# Reading an antibody interface through its substitutions

The starting design is an antibody Fv modelled against an SCP2 domain-containing protein from Mortierellaceae.

Target sequence: MSNRPSAKAIAKLNASTLFPEIRKEITANPSLFAIHGFFIFNITKRGVPMTEWYLLFQGFDAPAVVSQKRPEIPKAKRDQDPIPVAILQIEDSDLLNFMSGGLTGARGIVSGKIKIAGAIELAEQLEQIFKKAKGPEKTLAYLEHKRGKSERARARL

Starting design: VH: QVQLVQSGAEVKKPGSSVKVSCKASGYIFNLYSISWVRQAPGQGLEYLGYIYIVFGTTNYNDKFKGRVTITADKSTSTAYMELSSLRSEDTAVYYCARADYGVDSDGFDVWGQGTMVTVSS VL: DVVMTQSPLSLPVTLGQPASISCRSSQSFDEDYPGDYFYWFQQRPGQSPRRLIYKISNRDSGVPDRFSGSGSGTDFTLKISRVEAEDVGVYYCMQDLQFPPTFGQGTKLEIK

Computed backbone of the complex, before any changes:
Amino acid sequence: MSNRPSAKAIAKLNASTLFPEIRKEITANPSLFAIHGFFIFNITKRGVPMTEWYLLFQGFDAPAVVSQKRPEIPKAKRDQDPIPVAILQIEDSDLLNFMSGGLTGARGIVSGKIKIAGAIELAEQLEQIFKKAKGPEKTLAYLEHKRGKSERARARL
Amino acid sequence: QVQLVQSGAEVKKPGSSVKVSCKASGYIFNLYSISWVRQAPGQGLEYLGYIYIVFGTTNYNDKFKGRVTITADKSTSTAYMELSSLRSEDTAVYYCARADYGVDSDGFDVWGQGTMVTVSS
Amino acid sequence: DVVMTQSPLSLPVTLGQPASISCRSSQSFDEDYPGDYFYWFQQRPGQSPRRLIYKISNRDSGVPDRFSGSGSGTDFTLKISRVEAEDVGVYYCMQDLQFPPTFGQGTKLEIK
Repeated sequence: MSNRPSAKAIAKLNASTLFPEIRKEITANPSLFAIHGFFIFNITKRGVPMTEWYLLFQGFDAPAVVSQKRPEIPKAKRDQDPIPVAILQIEDSDLLNFMSGGLTGARGIVSGKIKIAGAIELAEQLEQIFKKAKGPEKTLAYLEHKRGKSERARARL
Repeated sequence: QVQLVQSGAEVKKPGSSVKVSCKASGYIFNLYSISWVRQAPGQGLEYLGYIYIVFGTTNYNDKFKGRVTITADKSTSTAYMELSSLRSEDTAVYYCARADYGVDSDGFDVWGQGTMVTVSS
Repeated sequence: DVVMTQSPLSLPVTLGQPASISCRSSQSFDEDYPGDYFYWFQQRPGQSPRRLIYKISNRDSGVPDRFSGSGSGTDFTLKISRVEAEDVGVYYCMQDLQFPPTFGQGTKLEIK
């Protein structure tokens, strides 16, 4: 790993705003997100790793976790498969397009904007669940609200 | 339990290469990195480089760049360190150590037992 | 490369007495860097290194509470409140703020 990013640089990332909003949506829709899987989002800026976001889904056994701190992963019981893991690497700027629906997972992978390893089917499943929860529409509305507020501030100068 | 088990001691001639293995168990190999550190007899610790397992991303200390290669085999949960063009000053115990995948890692929480590499003519 | 300078390099201590090891970094660990990427390792005779303290002051699991780490900026300290026979070995500080990670020279702790 190269030189570590500062806390200020991390706080300015789109990921630092978007993932807390995604946490709210997951908490509001526990039945829809009742899957089993562990997702690691490695967020880059100009190719440099900046931070990770961890999403842990345990069905109805425990509440979902959305955190920058790696959670304790439950050990598989005897004769059970380990929890499936998907690891995604994406530029912070591409994260906005991905969460708002402007960049699909399929197009992201083909274009190289999204690198993925592990349980790819799990990642596709999560993308479809996010669409069912109206996640892209809510993200776009959030971004439009933020942009409108910034434009009003400038117009008052 | 989390464990890193390294290959056995090696005796090598100057100019040759050595490849040391580090087999991981007790955790999900893809979620971590493996680093390599060496210690010459009676001396301190010196860092060689790391591999992030999931994407095969490596970085090497410039002191060893061109001579060190770090790889991993996900199917066997094993990392490898190869040092080429060996010199007598490369005589050392070589350790593997793991760290969390990611920027905010907790650094080198588990170490292998070490592999003695002796370079002599 | 960031240079880590330990003091003292040799530390003879009477059993039951306190011990203190200093480490100075050529690069400042300022407040803007989360995680405080500074570590202490113990290497007992004939053994692999063992992490004692991570991120300046957090003790690893199984590390006795007589060990404590502190410091900021460029100056860091490992303290042992009451030295025991099992504490004999070499102690290393390490930085992982700038690549490559670098270690101090080591402090050899011995019982008088």

Every structure and outcome here comes from prediction rather than measurement. Binder residues carry H: or L: for the heavy or light chain, and unprefixed residues belong to the target. Numbering runs sequentially along each chain.

The heavy chain lies against the target's strands, where H:Leu31, H:Val54 and H:Phe55 gather around Ile87. The light chain holds the target's N-terminal stretch: L:Tyr37 rests against Arg4, L:Asp96 forms a salt bridge with it, and L:Leu97 makes a backbone hydrogen bond to it.

Each design adds a substitution to the best design so far, the incumbent, and is compared with it.

## Design 1: H:N30F

Q: H:Asn30, in CDR-H1, only grazes target Ile87. Is the predicted effect of H:N30F on affinity positive, negative, or null?

A: Positive, and this design becomes the incumbent. H:Phe30 packs against Ile87 and Gly118, although L:Asp32 loses its packing and salt bridge with Lys8. A nonpolar side chain probably covers the isoleucine better than a small polar amide does.

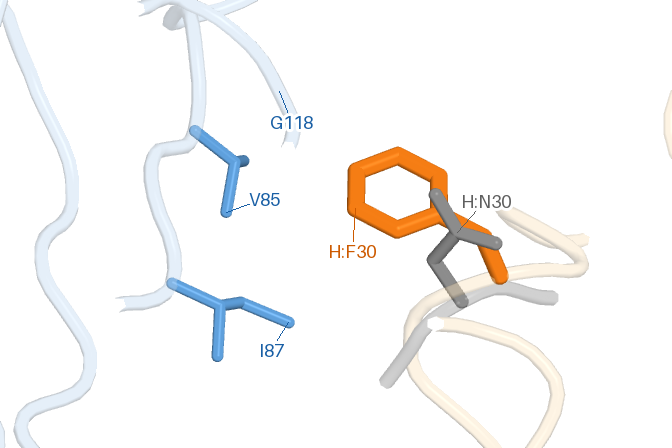
H:N30F, with the old side chain in gray, the new one in orange, and target Val85, Ile87 and Gly118 in blue. The close-ups each come from a single predicted structure, whose polar contacts are dashed; the text follows the consensus of the predictions, so the two can differ.

## Design 2: L:Y37I

Q: L:Tyr37, in CDR-L1, lies against target Arg4. True or false: the L:Y37I variant would outperform the incumbent in predicted binding.

A: False, it is predicted to underperform by a wide margin. No reliable pose emerges, so its contacts cannot be read. An aromatic ring offers arginine a broad, flat face, which branched isoleucine may be unable to replace.

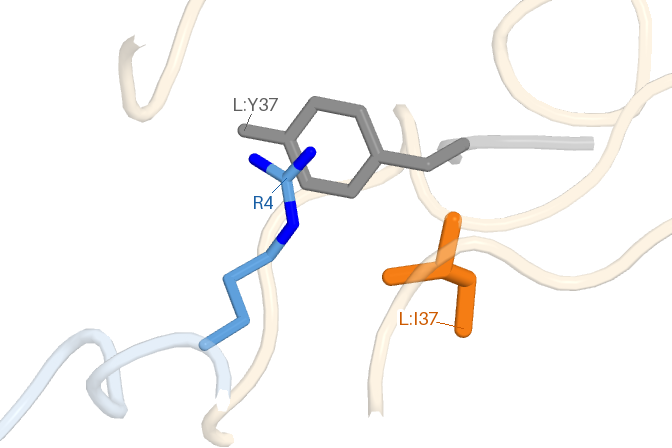
L:Y37I beside target Arg4.

## Design 3: H:G102A

Q: H:Gly102, in CDR-H3, brushes target Glu52. If the binder carried H:G102A, would its modelled binding get stronger?

A: No, it is expected to weaken instead. H:Ala102 meets Glu52 and makes a backbone hydrogen bond to Arg4, while H:Asp100 loses contact with Arg70. The loop may need glycine's flexibility, though the contacts alone do not explain the decline.

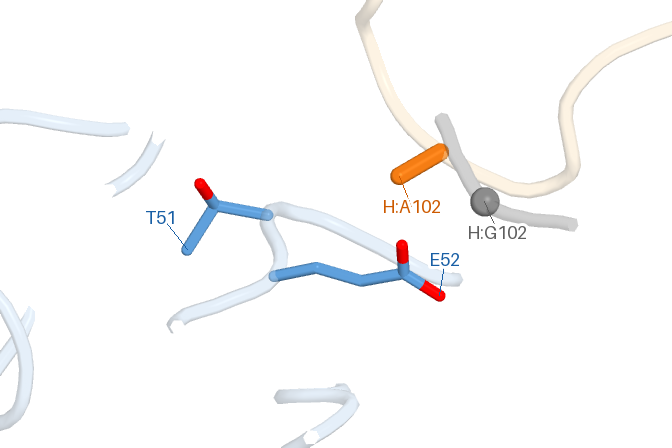
H:G102A with target Thr51 and Glu52.

## Design 4: L:F99A

Q: L:Phe99, in CDR-L3, lightly touches target Met1, Ser2 and Asn3. Is the computed effect of L:F99A on affinity positive, negative, or null?

A: Negative. L:Ala99 keeps only a faint contact with Asn3. The ring may do more than its light contacts suggest, perhaps by supporting the shape of its own loop.

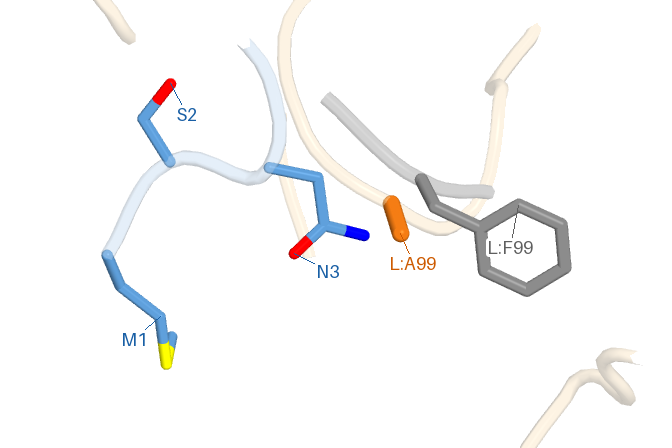
L:F99A near target Met1, Ser2 and Asn3.

## Design 5: L:F99L

Q: Leucine now replaces the same L:Phe99 at the edge of the target's N-terminus. True or false: the L:F99L variant would beat the incumbent in modelled binding.

A: False, it is predicted to fall far behind. The model cannot place this binder with confidence. Since leucine fares worse than the smaller alanine, lost bulk alone is not the explanation, and side-chain shape may matter.

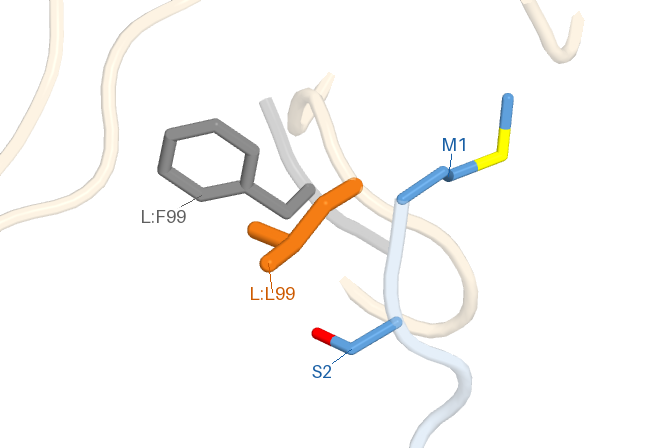
L:F99L near target Met1 and Ser2.

## Design 6: L:Y33T

Q: L:Tyr33, in CDR-L1, rests on target Pro5 and Ser6. With L:Y33T, would predicted binding get stronger?

A: No, it is expected to stay about the same, so the incumbent stands. L:Thr33 has no lasting contact with the target. This tyrosine's packing appears dispensable, a reminder that a visible contact need not be an important one.

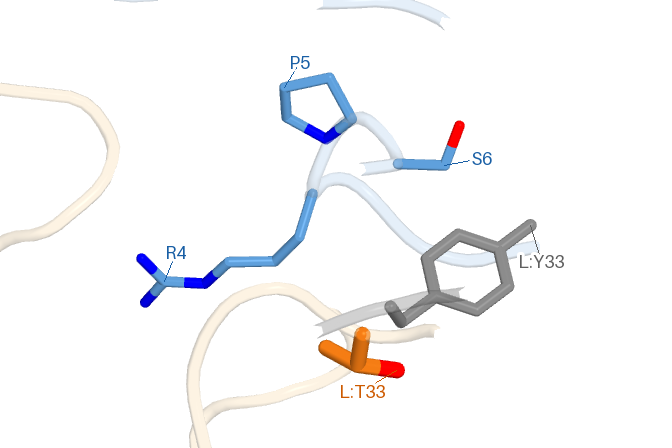
L:Y33T with target Arg4, Pro5 and Ser6.

## Design 7: H:F30L

Q: H:Phe30 covers target Ile87 and Gly118. Is the predicted effect of H:F30L on affinity positive, negative, or null?

A: Null, and phenylalanine stays. H:Leu30 retains Ile87 but not Gly118. Elsewhere, L:Tyr33 gains contact with Arg4, while some packing against Val85, Arg70 and Ala7 goes. Nonpolar cover for Ile87 seems to be what counts, with or without a ring.

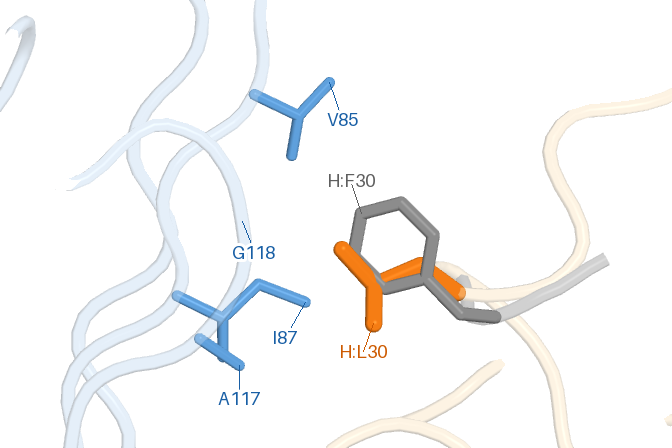
H:F30L with target Val85, Ile87, Ala117 and Gly118.

## Design 8: H:D100Y

Q: H:Asp100, in CDR-H3, sits against Arg70 in a target loop. True or false: the H:D100Y variant would outperform the incumbent in computed binding.

A: True, it is predicted to do better, and it becomes the incumbent, keeping H:N30F. H:Tyr100 still contacts Arg70. H:Tyr52 gains packing and a hydrogen bond with Asn42, while H:Val103 loses a backbone hydrogen bond to Arg4. The aspartate shows no salt bridge to sacrifice, and a broad ring may fit the arginine better.

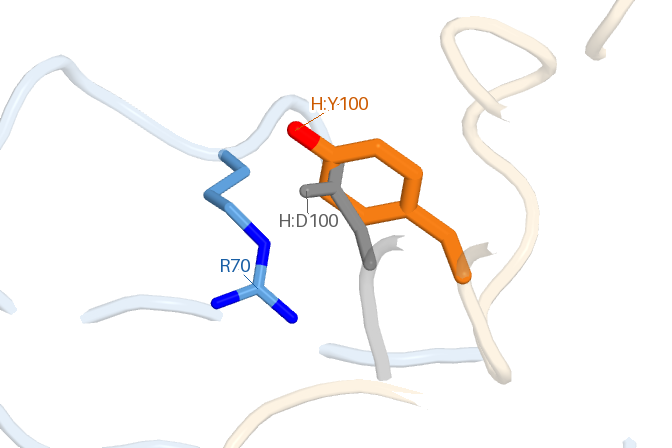
H:D100Y beside target Arg70.

## Design 9: H:I28F

Q: H:Ile28, in CDR-H1, just reaches target Ile73 and Val85. If the binder carried H:I28F, would its predicted binding get stronger?

A: No, it is expected to weaken. H:Phe28 settles against Ile73 and Pro82, and H:Val103 picks up Met50. However, H:Leu31 loses its backbone hydrogen bond to Arg70, and H:Tyr52 its packing with Asn42. The larger side chain may gain its contacts by displacing its neighbours.

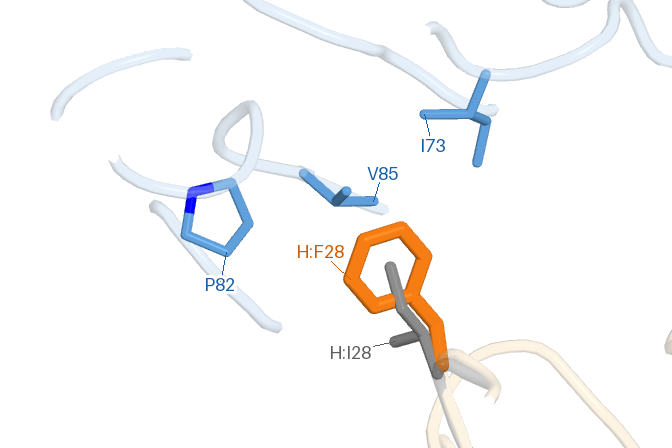
H:I28F with target Ile73, Pro82 and Val85.

## Design 10: H:Y101M

Q: In the incumbent, H:Tyr101 of CDR-H3 leans on target Asn42 and Pro49. Is the modelled effect of H:Y101M on affinity positive, negative, or null?

A: Null, so the substitution is not kept. H:Met101 reaches Ile87 instead. H:Tyr52 lets go of Asn42, and the H:Leu31 backbone bond to Arg70 disappears. Either the gains and losses balance, or these contacts contribute little.

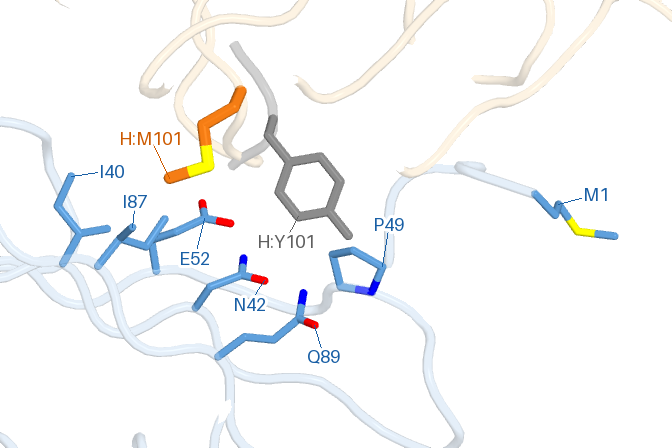
H:Y101M among target Met1, Ile40, Asn42, Pro49, Glu52, Ile87 and Gln89.

## Design 11: H:Y32D

Q: H:Tyr32, in CDR-H1, makes glancing contact with target Arg70. True or false: the H:Y32D variant would surpass the incumbent in predicted binding.

A: False, the two are predicted to roughly tie, and the incumbent stays. H:Asp32 forms a salt bridge with Arg70, but H:Leu31 loses its bond to that arginine and its packing with Val85. These losses, or the cost of stripping water from the charges, may cancel the benefit.

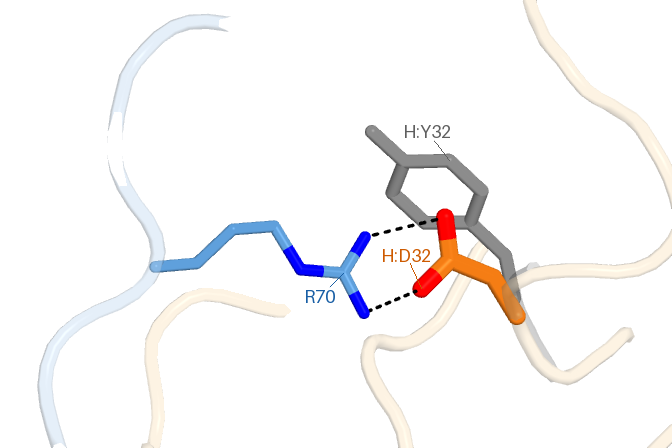
H:Y32D beside target Arg70.

## Design 12: L:Y37D

Q: L:Tyr37 flanks the positively charged target Arg4. If the binder carried L:Y37D, would its computed binding get stronger?

A: No, it is expected to weaken greatly. The pose is too uncertain to show whether a salt bridge forms. An opposite charge apparently cannot stand in for the tyrosine's ring and reach.

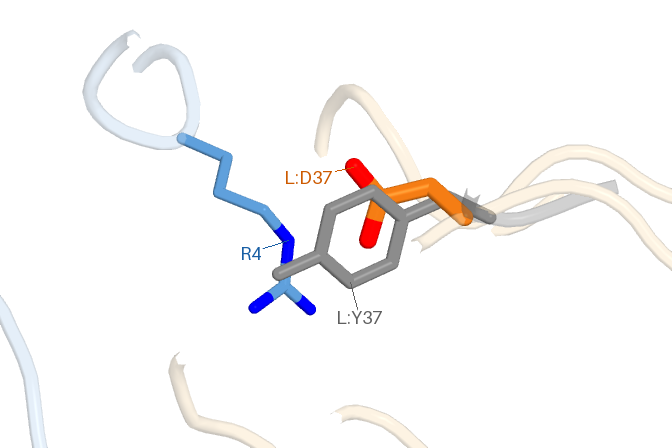
L:Y37D beside target Arg4.

## Design 13: L:L97D

Q: L:Leu97, in CDR-L3, packs against target Arg4, and their backbones share a hydrogen bond. Is the predicted effect of L:L97D on affinity positive, negative, or null?

A: Strongly negative, with no dependable placement of the binder. Aspartate removes nonpolar surface and puts another negative charge beside L:Asp96, which may unsettle the loop that holds Arg4.

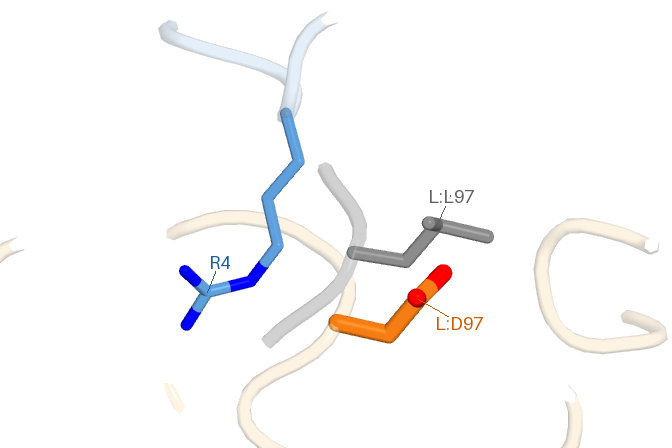
L:L97D beside target Arg4.

## Design 14: H:Y101G

Q: H:Tyr101 contacts target Asn42 and Pro49, and glycine removes its side chain altogether. True or false: the H:Y101G variant would outperform the incumbent in modelled binding.

A: True, it is predicted to bind better and becomes the incumbent. H:Gly101 makes no persistent target contact, and both the H:Tyr52 contacts with Asn42 and the H:Leu31 bond to Arg70 are lost. In exchange, H:Tyr100 hydrogen-bonds to Glu52, H:Ile28 packs against Val85, and H:Phe30 reaches Ala117. Because methionine only ties here, shedding bulk or freeing the backbone may be what lets other residues sit better.

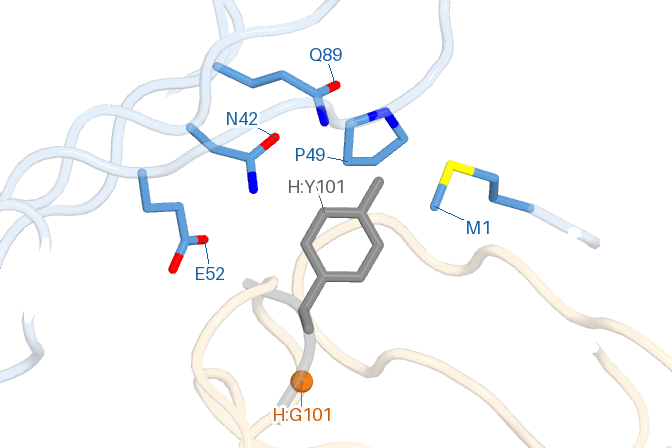
H:Y101G among target Met1, Asn42, Pro49, Glu52 and Gln89.

## Design 15: L:Y37L

Q: L:Tyr37 still rests against target Arg4. With L:Y37L, would predicted binding get stronger?

A: No, it is expected to weaken sharply, and the model finds no trustworthy pose. Leucine, isoleucine and aspartate all fall far short, suggesting a need for tyrosine's ring, its hydroxyl, or both.

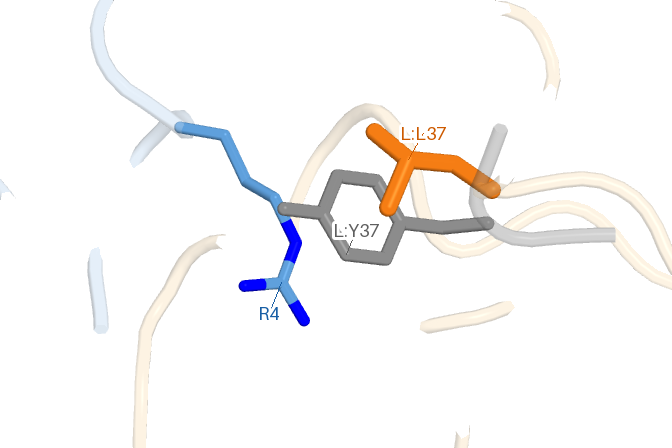
L:Y37L beside target Arg4.

## The resulting design

The best design overall carries H:N30F, H:D100Y and H:Y101G. It ranks far above the start in predicted binding, and its interface is modelled with confidence.

Final sequence: VH: QVQLVQSGAEVKKPGSSVKVSCKASGYIFFLYSISWVRQAPGQGLEYLGYIYIVFGTTNYNDKFKGRVTITADKSTSTAYMELSSLRSEDTAVYYCARAYGGVDSDGFDVWGQGTMVTVSS VL: DVVMTQSPLSLPVTLGQPASISCRSSQSFDEDYPGDYFYWFQQRPGQSPRRLIYKISNRDSGVPDRFSGSGSGTDFTLKISRVEAEDVGVYYCMQDLQFPPTFGQGTKLEIK

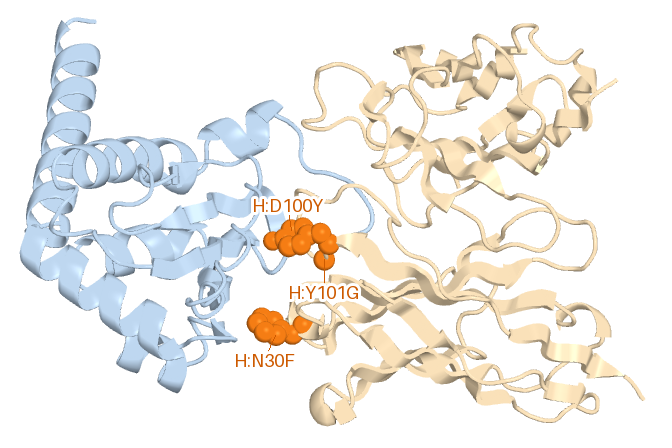
The whole final complex, with the target in pale blue, the binder in pale orange, and side chains that differ from the start as orange spheres.

## What this target wants from a binder

Around target Arg4, the predictions favor keeping L:Tyr37 and L:Leu97, with L:Phe99 nearby. L:Asp96 supplies the modelled salt bridge, though no substitution tests it. L:Tyr33 can give way to threonine.

On the strands, they favor nonpolar cover for Ile87: phenylalanine or leucine at H:30, alongside H:Leu31 and H:Phe55. In CDR-H3, they favor tyrosine at H:100, facing Arg70 and Glu52, followed by glycines at H:101 and H:102. H:Asp104 and H:Asp106 also engage Arg70 in the final model.

The predictions argue against trading the packing around Arg4 for extra negative charge, putting aliphatic side chains at L:37 or L:99, and enlarging H:Ile28 or H:Gly102. They favor a new contact only when the rest of the interface can accommodate it.